Client: The surface to be covered is a patch of helices and adjoining loops on an anti-sigma factor antagonist from Cyanobacteriota. My binder is a nanobody, numbered sequentially along its chain.

Target: MALANNCEEILLRPQGCLDLRGGRWLQQQLESIAPRRYKFWVVDLSSVEFIDSSGLVALVGGLNAATQAGARLILCGLRPSAQLIFDITQLDRVFTIFETYEALLASLSIPEEVSLL

Starting nanobody: QVQLVESGGGLVQAGGSLRLSCAASGRTEGIIAMGWFRQAPGKEREFVAVVSVTPDKTDYAHSVKGRFTISRDNAKNTVYLQMNSLKPEDTAVYYCAVFEPTSIVFLDDYWGQGTQVTVSS

Structure prediction before any mutation:
């Protein structure tokens, strides 16, 4: 799959804490890209140190928005502190999550029979 | 509601130690995690450490790992932050936070008023 083709994905890279302000920023970004019909909405959380309740709401809202737009929301780069929050809220079972953005790109570039691994 | 009482801040020399404590009271039976955050003048609030209640797991910001230890006294609903090998860049107001599940967003948070830590060179 030629997923190095940039027109199939859009990358968002929030920073700091994904809190009320950060969550609102993310929501606005996702709303602005919905009409553009990207296949993959990638949120790289590697610069996000912590995710509070408002941030979780924004992420869940983004997942729902992606589904309605026919896209897949994918998260990557959860830092250990954010991973702990996902573990205790059990939202790690709701999202598709990759260790890094690079791991996601490698997965998308692998032929279909290999990507089933 | 949950009330948080922080203590243990102060002035210390670089290389020294401080122990912060935060006691949670009120409706505490729903708390699933407790943590510490800090904010230096002119900077955004940053994560320091968190401990979950069940299971008892901990995590730390990279900048403090190996120097700071978070711990919890379950009987007292109290979280501690042992800060060793302090550096001037650790100077900040330290905030305690507790987290509990809600029907709205899976997680709700309560915050203390903060305690000042100043590390002199």
């Amino acid at each position: 799959m030629a997923l190095a083709n940039n027109c199939e994905e859009i990358l968002l890279r929030p920073q700091g804490c994904l809190d009320l302000r950060g969550g609102r920023w993310l929501q606005q970004q996702l709303e602005s890209i919905a009409p553009r019909r990207y296949k993959f909405w990638v949120v790289d959380l590697s610069s996000v140190e912590f995710i509070d309740s408002s941030g979780l709401v924004a992420l869940v809202g983004g997942l729902n928005a992606a589904t309605q737009a026919g896209a897949r929301l994918i998260l990557c780069g959860l830092r250990p502190s954010a991973q702990l929050i996902f573990d205790i809220t059990q939202l790690d079972r709701v999202f598709t999550i990759f260790e890094t953005y690079e791991a996601l790109l490698a997965s998308l570039s692998i032929p279909e029979e290999v990507s089933l691994l | 509601q949950v009330q948080l009482v922080e203590s243990g801040g102060g002035l210390v020399q670089a290389g020294g130690s401080l122990r912060l404590s935060c006691a949670a009271s009120g409706r505490t039976e729903g708390i699933i995690a407790m943590g510490w955050f800090r904010q230096a003048p002119g900077k955004e609030r940053e994560f320091v450490a968190v401990v979950s209640v069940t299971p008892d797991k901990t995590d730390y910001a990279h900048s403090v790992k190996g120097r700071f230890t978070i711990s919890r006294d379950n009987a007292k609903n109290t979280v501690y932050l042992q800060m060793n090998s302090l550096k001037p860049e650790d100077t900040a107001v330290y905030y305690c936070a507790v987290f509990e599940p809600t029907s709205i967003v899976f997680l709700d948070d309560y915050w203390g008023q903060g305690t000042q830590v100043t590390v002199s060179s």

Consultant: Every structure and outcome here is a model's prediction, not a laboratory measurement. Each mutant is compared with the parent sequence, the best so far, which carries forward unless I say it is replaced.

Client: Should I32L, A33L and F99Y together be considered a gain-of-binding mutant?

Consultant: Yes, the predicted gain is large, making this the parent sequence. The start has no reliable docking. Now, in CDR1, Leu32 meets target Ile88 and Leu33 meets target Phe50, Leu84 and Ile85, while CDR3's Tyr99 also touches Phe50. Covering this greasy patch plausibly helps, though no single substitution can be credited.

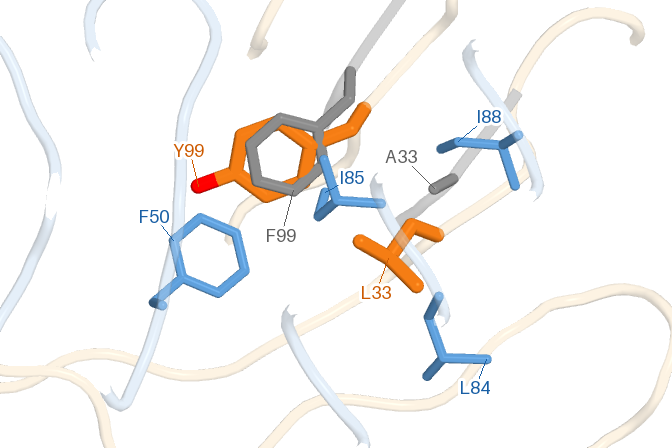
A33L and F99Y near target Phe50, Leu84, Ile85 and Ile88, with old side chains gray, new ones orange and target residues blue. Only one of the repeated predictions is pictured each time, with dashes for its possible hydrogen bonds; the text goes by what most predictions agree on, which may be fewer bonds.

Client: Sort L33A, S52R, P101M and F106L: stronger binder, weaker binder or no change?

Consultant: Much weaker, by prediction, with no dependable placement. Alanine shortens Leu33's reach into the patch, and CDR2's Arg52 puts charge where serine touched target Leu84. Either could hurt.

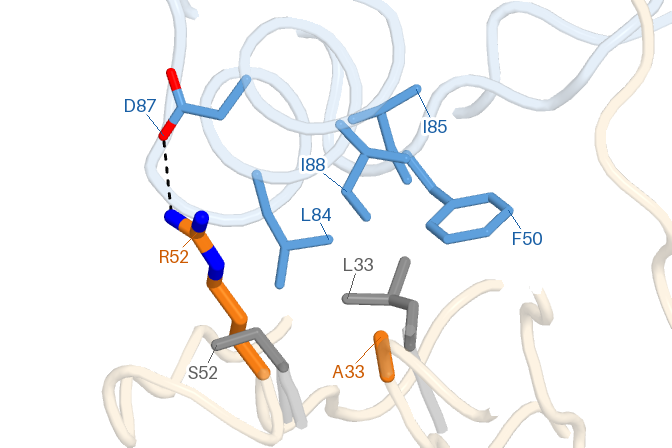
L33A and S52R near target Phe50, Leu84 and Ile85.

Client: Can I order D59R, Y99F, I104L and F106S without worrying about losing binding?

Consultant: Yes, predicted binding improves, and this becomes the parent sequence. CDR2's Arg59 gives up aspartate's hydrogen bonds to target Ser81 but reaches Leu84. Phe99 adds target Asp52 and Ile85, while Leu104 and Ser106 only graze the surface. The binder's unchanged Val105 gains a backbone hydrogen bond with target Thr89, so the benefit may be partly indirect.

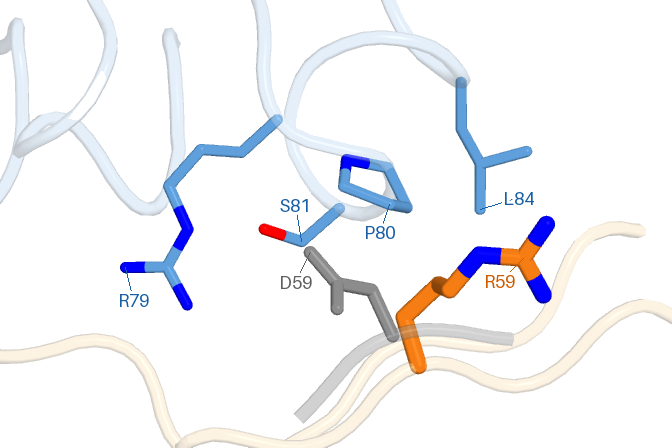
D59R near target Pro80, Ser81 and Leu84.

Client: Is V53T, L104I, V105I and D108E a gain-of-binding combination?

Consultant: No, predicted binding is neutral, so the parent sequence stays. Binder positions 53 and 108 make no lasting contact. In CDR3, Ile104 rests against target Gln90, and Ile105 adds target Val60 but loses the Thr89 hydrogen bond, perhaps an even trade.

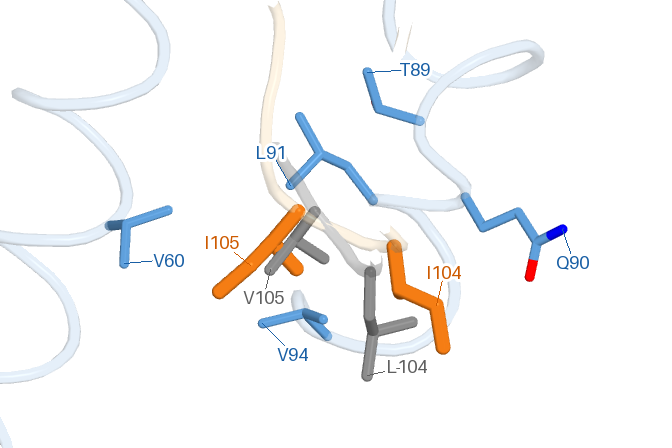
V105I and L104I near target Val60, Thr89, Gln90 and Leu91.

Client: Which bin takes F99W, L107R and D109S?

Consultant: Much weaker in the model, with no clear docking. CDR3's Leu107 lies against target Ser53, Leu56, Ile85 and Thr89, a likely poor home for arginine's charge. Tryptophan may crowd target Phe50, and serine may miss Asp109's hydrogen bonds to target Ser53.

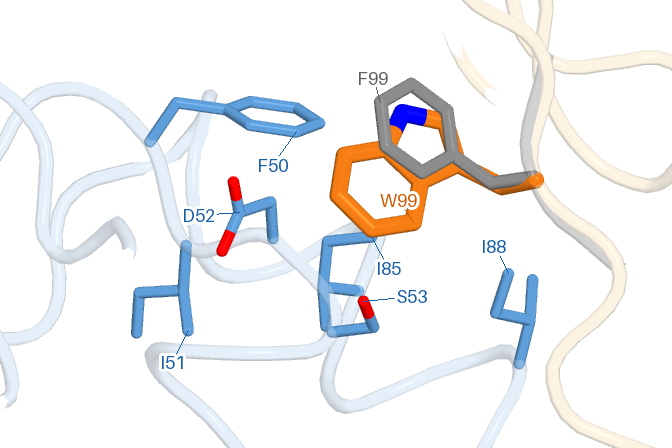
F99W, laid onto the parent's pose, near target Phe50 and Ile85.

Client: Can I safely order V50P, F99V and L107I?

Consultant: No, predicted binding drops sharply and the placement becomes uncertain. The binder's Val50 and Phe99 both touch target Phe50. Proline could distort the CDR2 strand, and valine lacks the ring's reach.

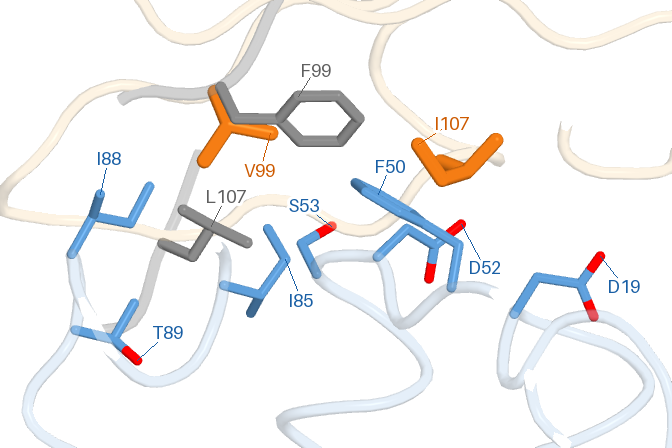
L107I and F99V, laid onto the parent's pose, near target Phe50, Ile85 and Thr89.

Client: Does the K57Y, L107P and D109E mutant gain binding?

Consultant: No, a large loss is predicted, without a settled pose. Tyrosine replaces the CDR2 lysine touching target Leu84. Proline may bend CDR3, while glutamate keeps a negative charge near target Asp52 and could misalign the Ser53 hydrogen bonds.

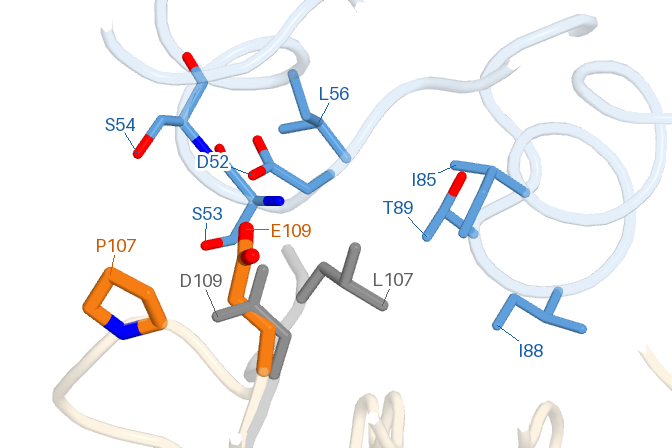
L107P and D109E, laid onto the parent's pose, near target Asp52, Ser53 and Leu56.

Client: Stronger, weaker or unchanged for F99L, L104I and D109Q?

Consultant: Predicted far weaker, with no trustworthy docking. Ile104 was tolerated earlier, so suspicion falls on losing the ring against target Phe50 or aspartate's fit to Ser53. Removing the like charge beside target Asp52 does not rescue this combination.

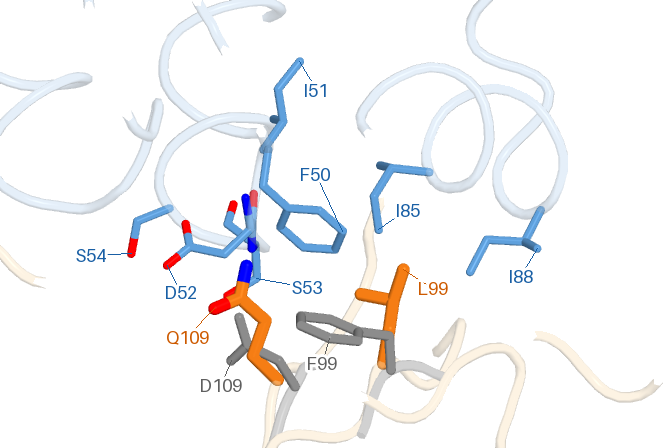
D109Q and F99L, laid onto the parent's pose, near target Phe50, Asp52 and Ser53.

Client: Can I order L33Y, P101F and V105A and keep binding?

Consultant: No, a steep drop is expected. The binder shifts: Tyr33 trades target Leu84 for Ile88, and Phe101 leaves Ile88 for Leu56 and Thr89. Ala105 loses valine's hold on target Thr89, Leu91 and Val94. The larger rings may displace the loops.

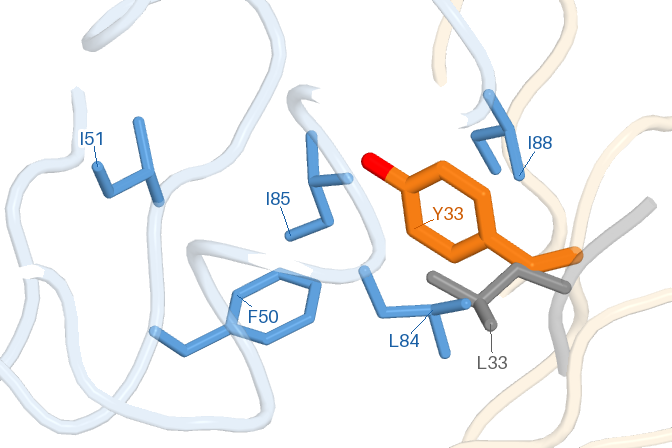
L33Y near target Phe50, Leu84, Ile85 and Ile88.

Client: Would L33P, F99S and L107H count as a gain?

Consultant: No, the model predicts a heavy loss and cannot place the binder reliably. All three original side chains touch target Ile85, and proline, serine and histidine probably cover that nonpolar surface poorly.

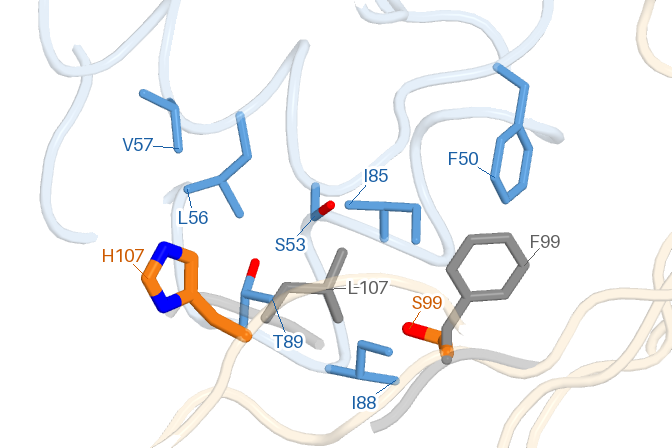
L107H and F99S, laid onto the parent's pose, near target Phe50, Leu56 and Ile85.

Client: How would you bin L32I, L107I and D109Q?

Consultant: Much weaker, as modelled, with docking unresolved. Isoleucine branches closer to the backbone than leucine, so shape may matter against target Ile88 and Ile85. Glutamine could also disrupt the hydrogen bonds to target Ser53.

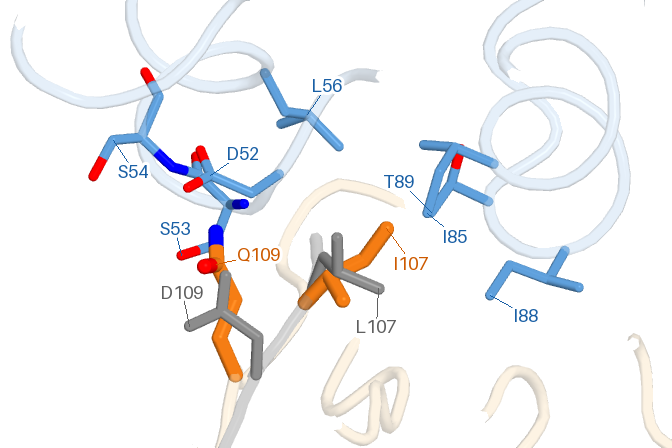
L107I and D109Q, laid onto the parent's pose, near target Ser53, Leu56 and Ile85.

Client: Is R59K, F99I, V105E and L107Y safe to order?

Consultant: No, predicted binding falls steeply, leaving no convincing pose. Glutamate brings charge where Val105 meets target Leu91 and Val94, a probable mismatch. The ring against target Phe50 disappears too, and tyrosine may overfill Leu107's site.

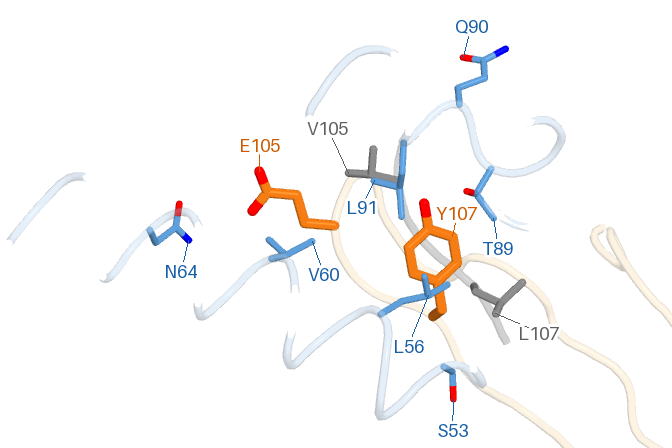
L107Y and V105E near target Leu56, Val60, Thr89 and Leu91.

Client: Should I regard L33F, K57M, P101N and D109F as gaining binding?

Consultant: No, the predicted loss is large and the docking uncertain. Phe33 may be too bulky against target Phe50 and Ile85, Asn101 puts polarity beside Ile88, and the Phe109 side chain cannot hydrogen-bond to Ser53.

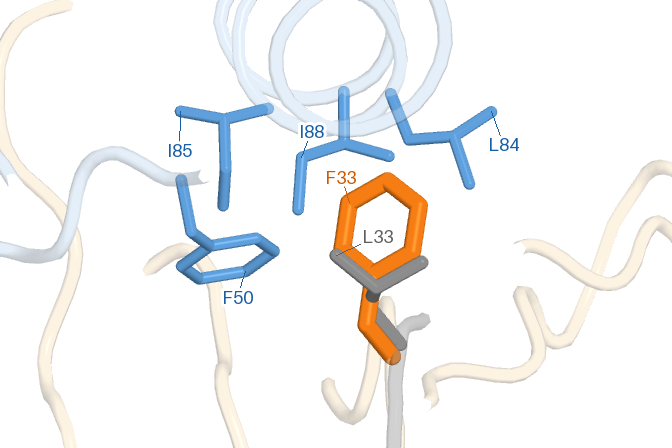
L33F, laid onto the parent's pose, near target Phe50, Leu84 and Ile85.

Client: Where do V105F, S106N and L107G fall?

Consultant: In the weaker bin, by a wide predicted margin. Phe105 merely brushes target Val57 and Val60, Asn106 holds no contact, and Gly107 only skims Ser53. CDR3 appears to lose its hydrophobic anchoring, and the binder's Leu32 and Pro101 leave target Ile88.

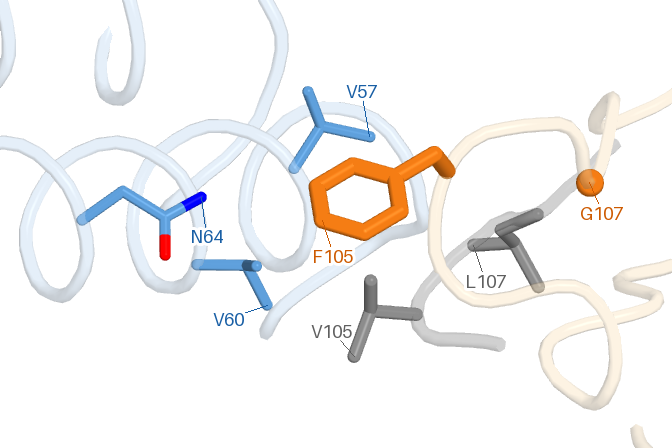
V105F and L107G, with the old binder laid onto the new pose, near target Val57, Val60 and Asn64.

Client: Can I order R59F, P101T and L107F without risking binding?

Consultant: No, it is expected to drop considerably. Phe59 keeps arginine's partners, but Thr101 loses target Ile88 and Phe107 trades Ile85 for Asp52. The binder's Leu33 also leaves target Phe50, suggesting a loosened hydrophobic center.

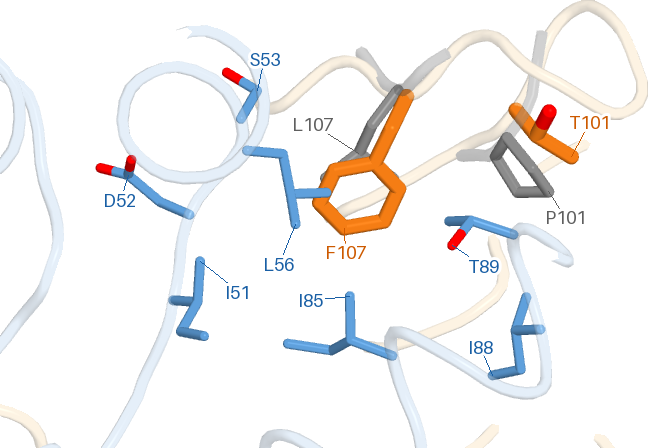
L107F and P101T near target Asp52, Ile85 and Ile88.

Client: Is K57I, R59D and S106F a gain-of-binding mutant?

Consultant: Yes, a gain is predicted, and it becomes the parent sequence. The binder shifts, with Ile57 covering target Pro80 as well as Leu84. Asp59 regains its Ser81 hydrogen bonds and touches Arg79. Phe106 spreads across target Leu56, Val57, Thr89 and Leu91, where serine only grazed Thr89. Since Asp59 and Phe106 were both present earlier, their value may depend on the surrounding sequence and pose.

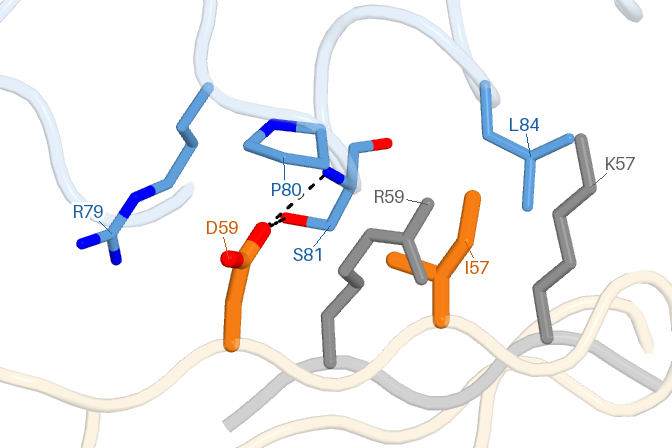
R59D and K57I near target Arg79, Pro80, Ser81 and Leu84.

Client: Sort L33W, D59P, P101K and L107K for me.

Consultant: Much weaker by prediction, with no reliable placement. The lysines bring charge toward target Ile88 and Ile85, proline cannot reproduce Asp59's bonds to target Ser81, and tryptophan may crowd Phe50.

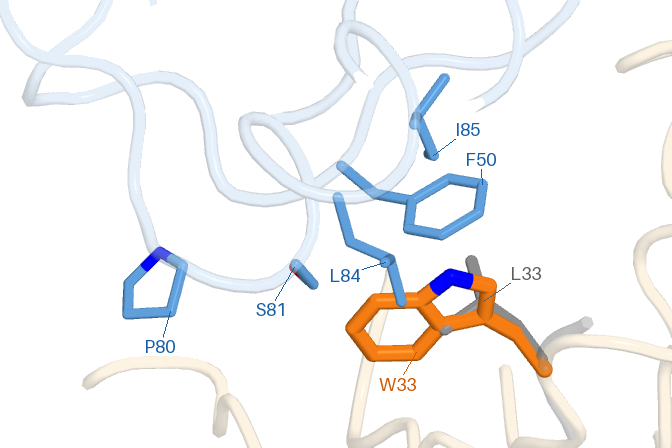
L33W, laid onto the parent's pose, near target Phe50, Leu84 and Ile85.

Client: Can I order T54S, F99M and L107F without worry?

Consultant: No, predicted binding drops markedly. CDR2's Ser54 gives up only a glancing contact, but Met99 leaves target Phe50 for Ile85. Phe107 loses both leucine's Ile85 contact and its backbone hydrogen bond to target Ser53, suggesting that CDR3 sits poorly.

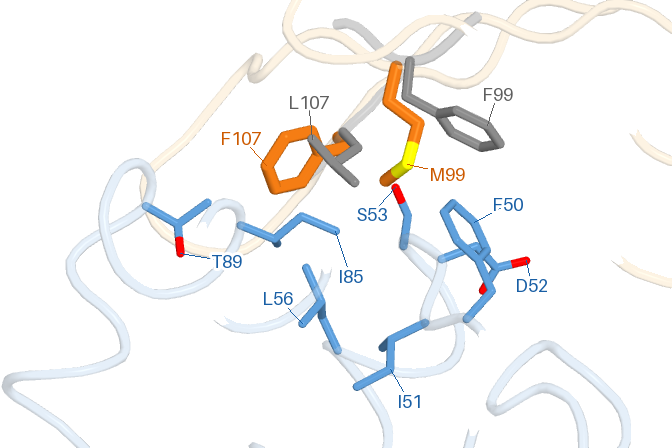
L107F and F99M near target Phe50, Ser53 and Ile85.

Client: Does L32I, I57K and E100Q make a gain-of-binding mutant?

Consultant: No, a large loss is predicted. Ile32 keeps target Ile88 but loses Leu84, while Lys57 leaves Pro80 and hardly reaches Leu84. Binder position 100 has no stable contact either way, so uncovering Leu84 is a plausible cause.

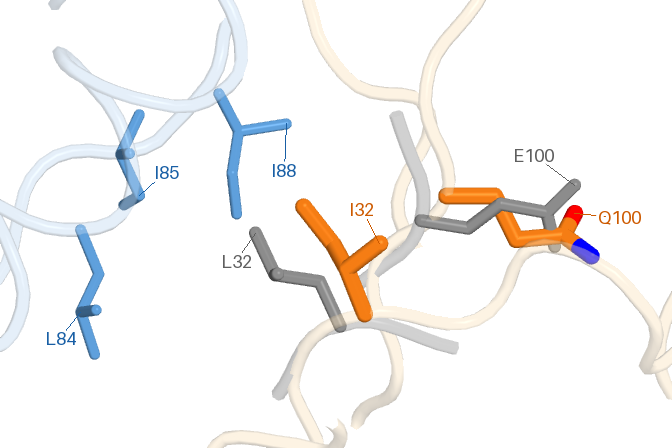
L32I and E100Q near target Leu84, Ile85 and Ile88.

Client: Which design is best overall, and what does this target want?

Consultant: The K57I, R59D and S106F mutant, predicted to bind far better than the start, with a confidently modelled interface. Its net substitutions are I32L, A33L, K57I and I104L.

Final nanobody: QVQLVESGGGLVQAGGSLRLSCAASGRTEGILLMGWFRQAPGKEREFVAVVSVTPDITDYAHSVKGRFTISRDNAKNTVYLQMNSLKPEDTAVYYCAVFEPTSLVFLDDYWGQGTQVTVSS

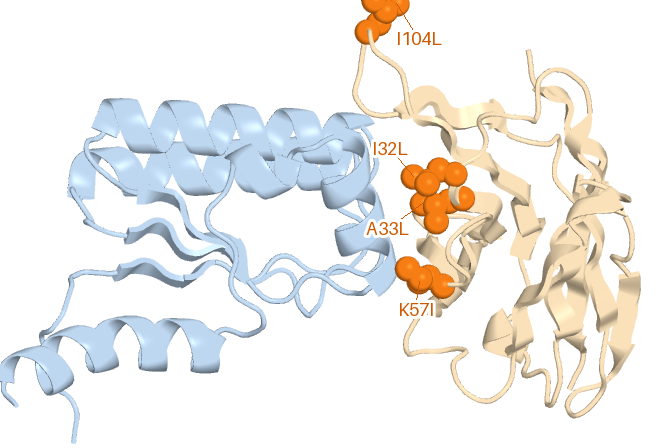
The final complex, target pale blue and binder pale orange, with side chains differing from the start as orange spheres.

Consultant: The predictions favor well-fitted nonpolar side chains over target Phe50, Leu84, Ile85 and Ile88: leucines at binder positions 32, 33 and 107, isoleucine at 57, an aromatic ring such as phenylalanine at 99 and proline at 101. The binder's Phe106 extends that cover to target Leu56, Val57 and Leu91, while framework Phe37 and Phe47 adjoin target Phe50. Polar partners suit the rim, where binder Asp59 hydrogen-bonds to target Ser81 and binder Glu44 forms a salt bridge with target Arg21.

The predictions disfavor charge in the hydrophobic center, shrinking or enlarging Leu33, nonaromatic residues or tryptophan at 99, and replacing Leu107 or Asp109. Even leucine-to-isoleucine swaps at 32 and 107 appear risky. Because substitutions always come in groups, these preferences remain inferences.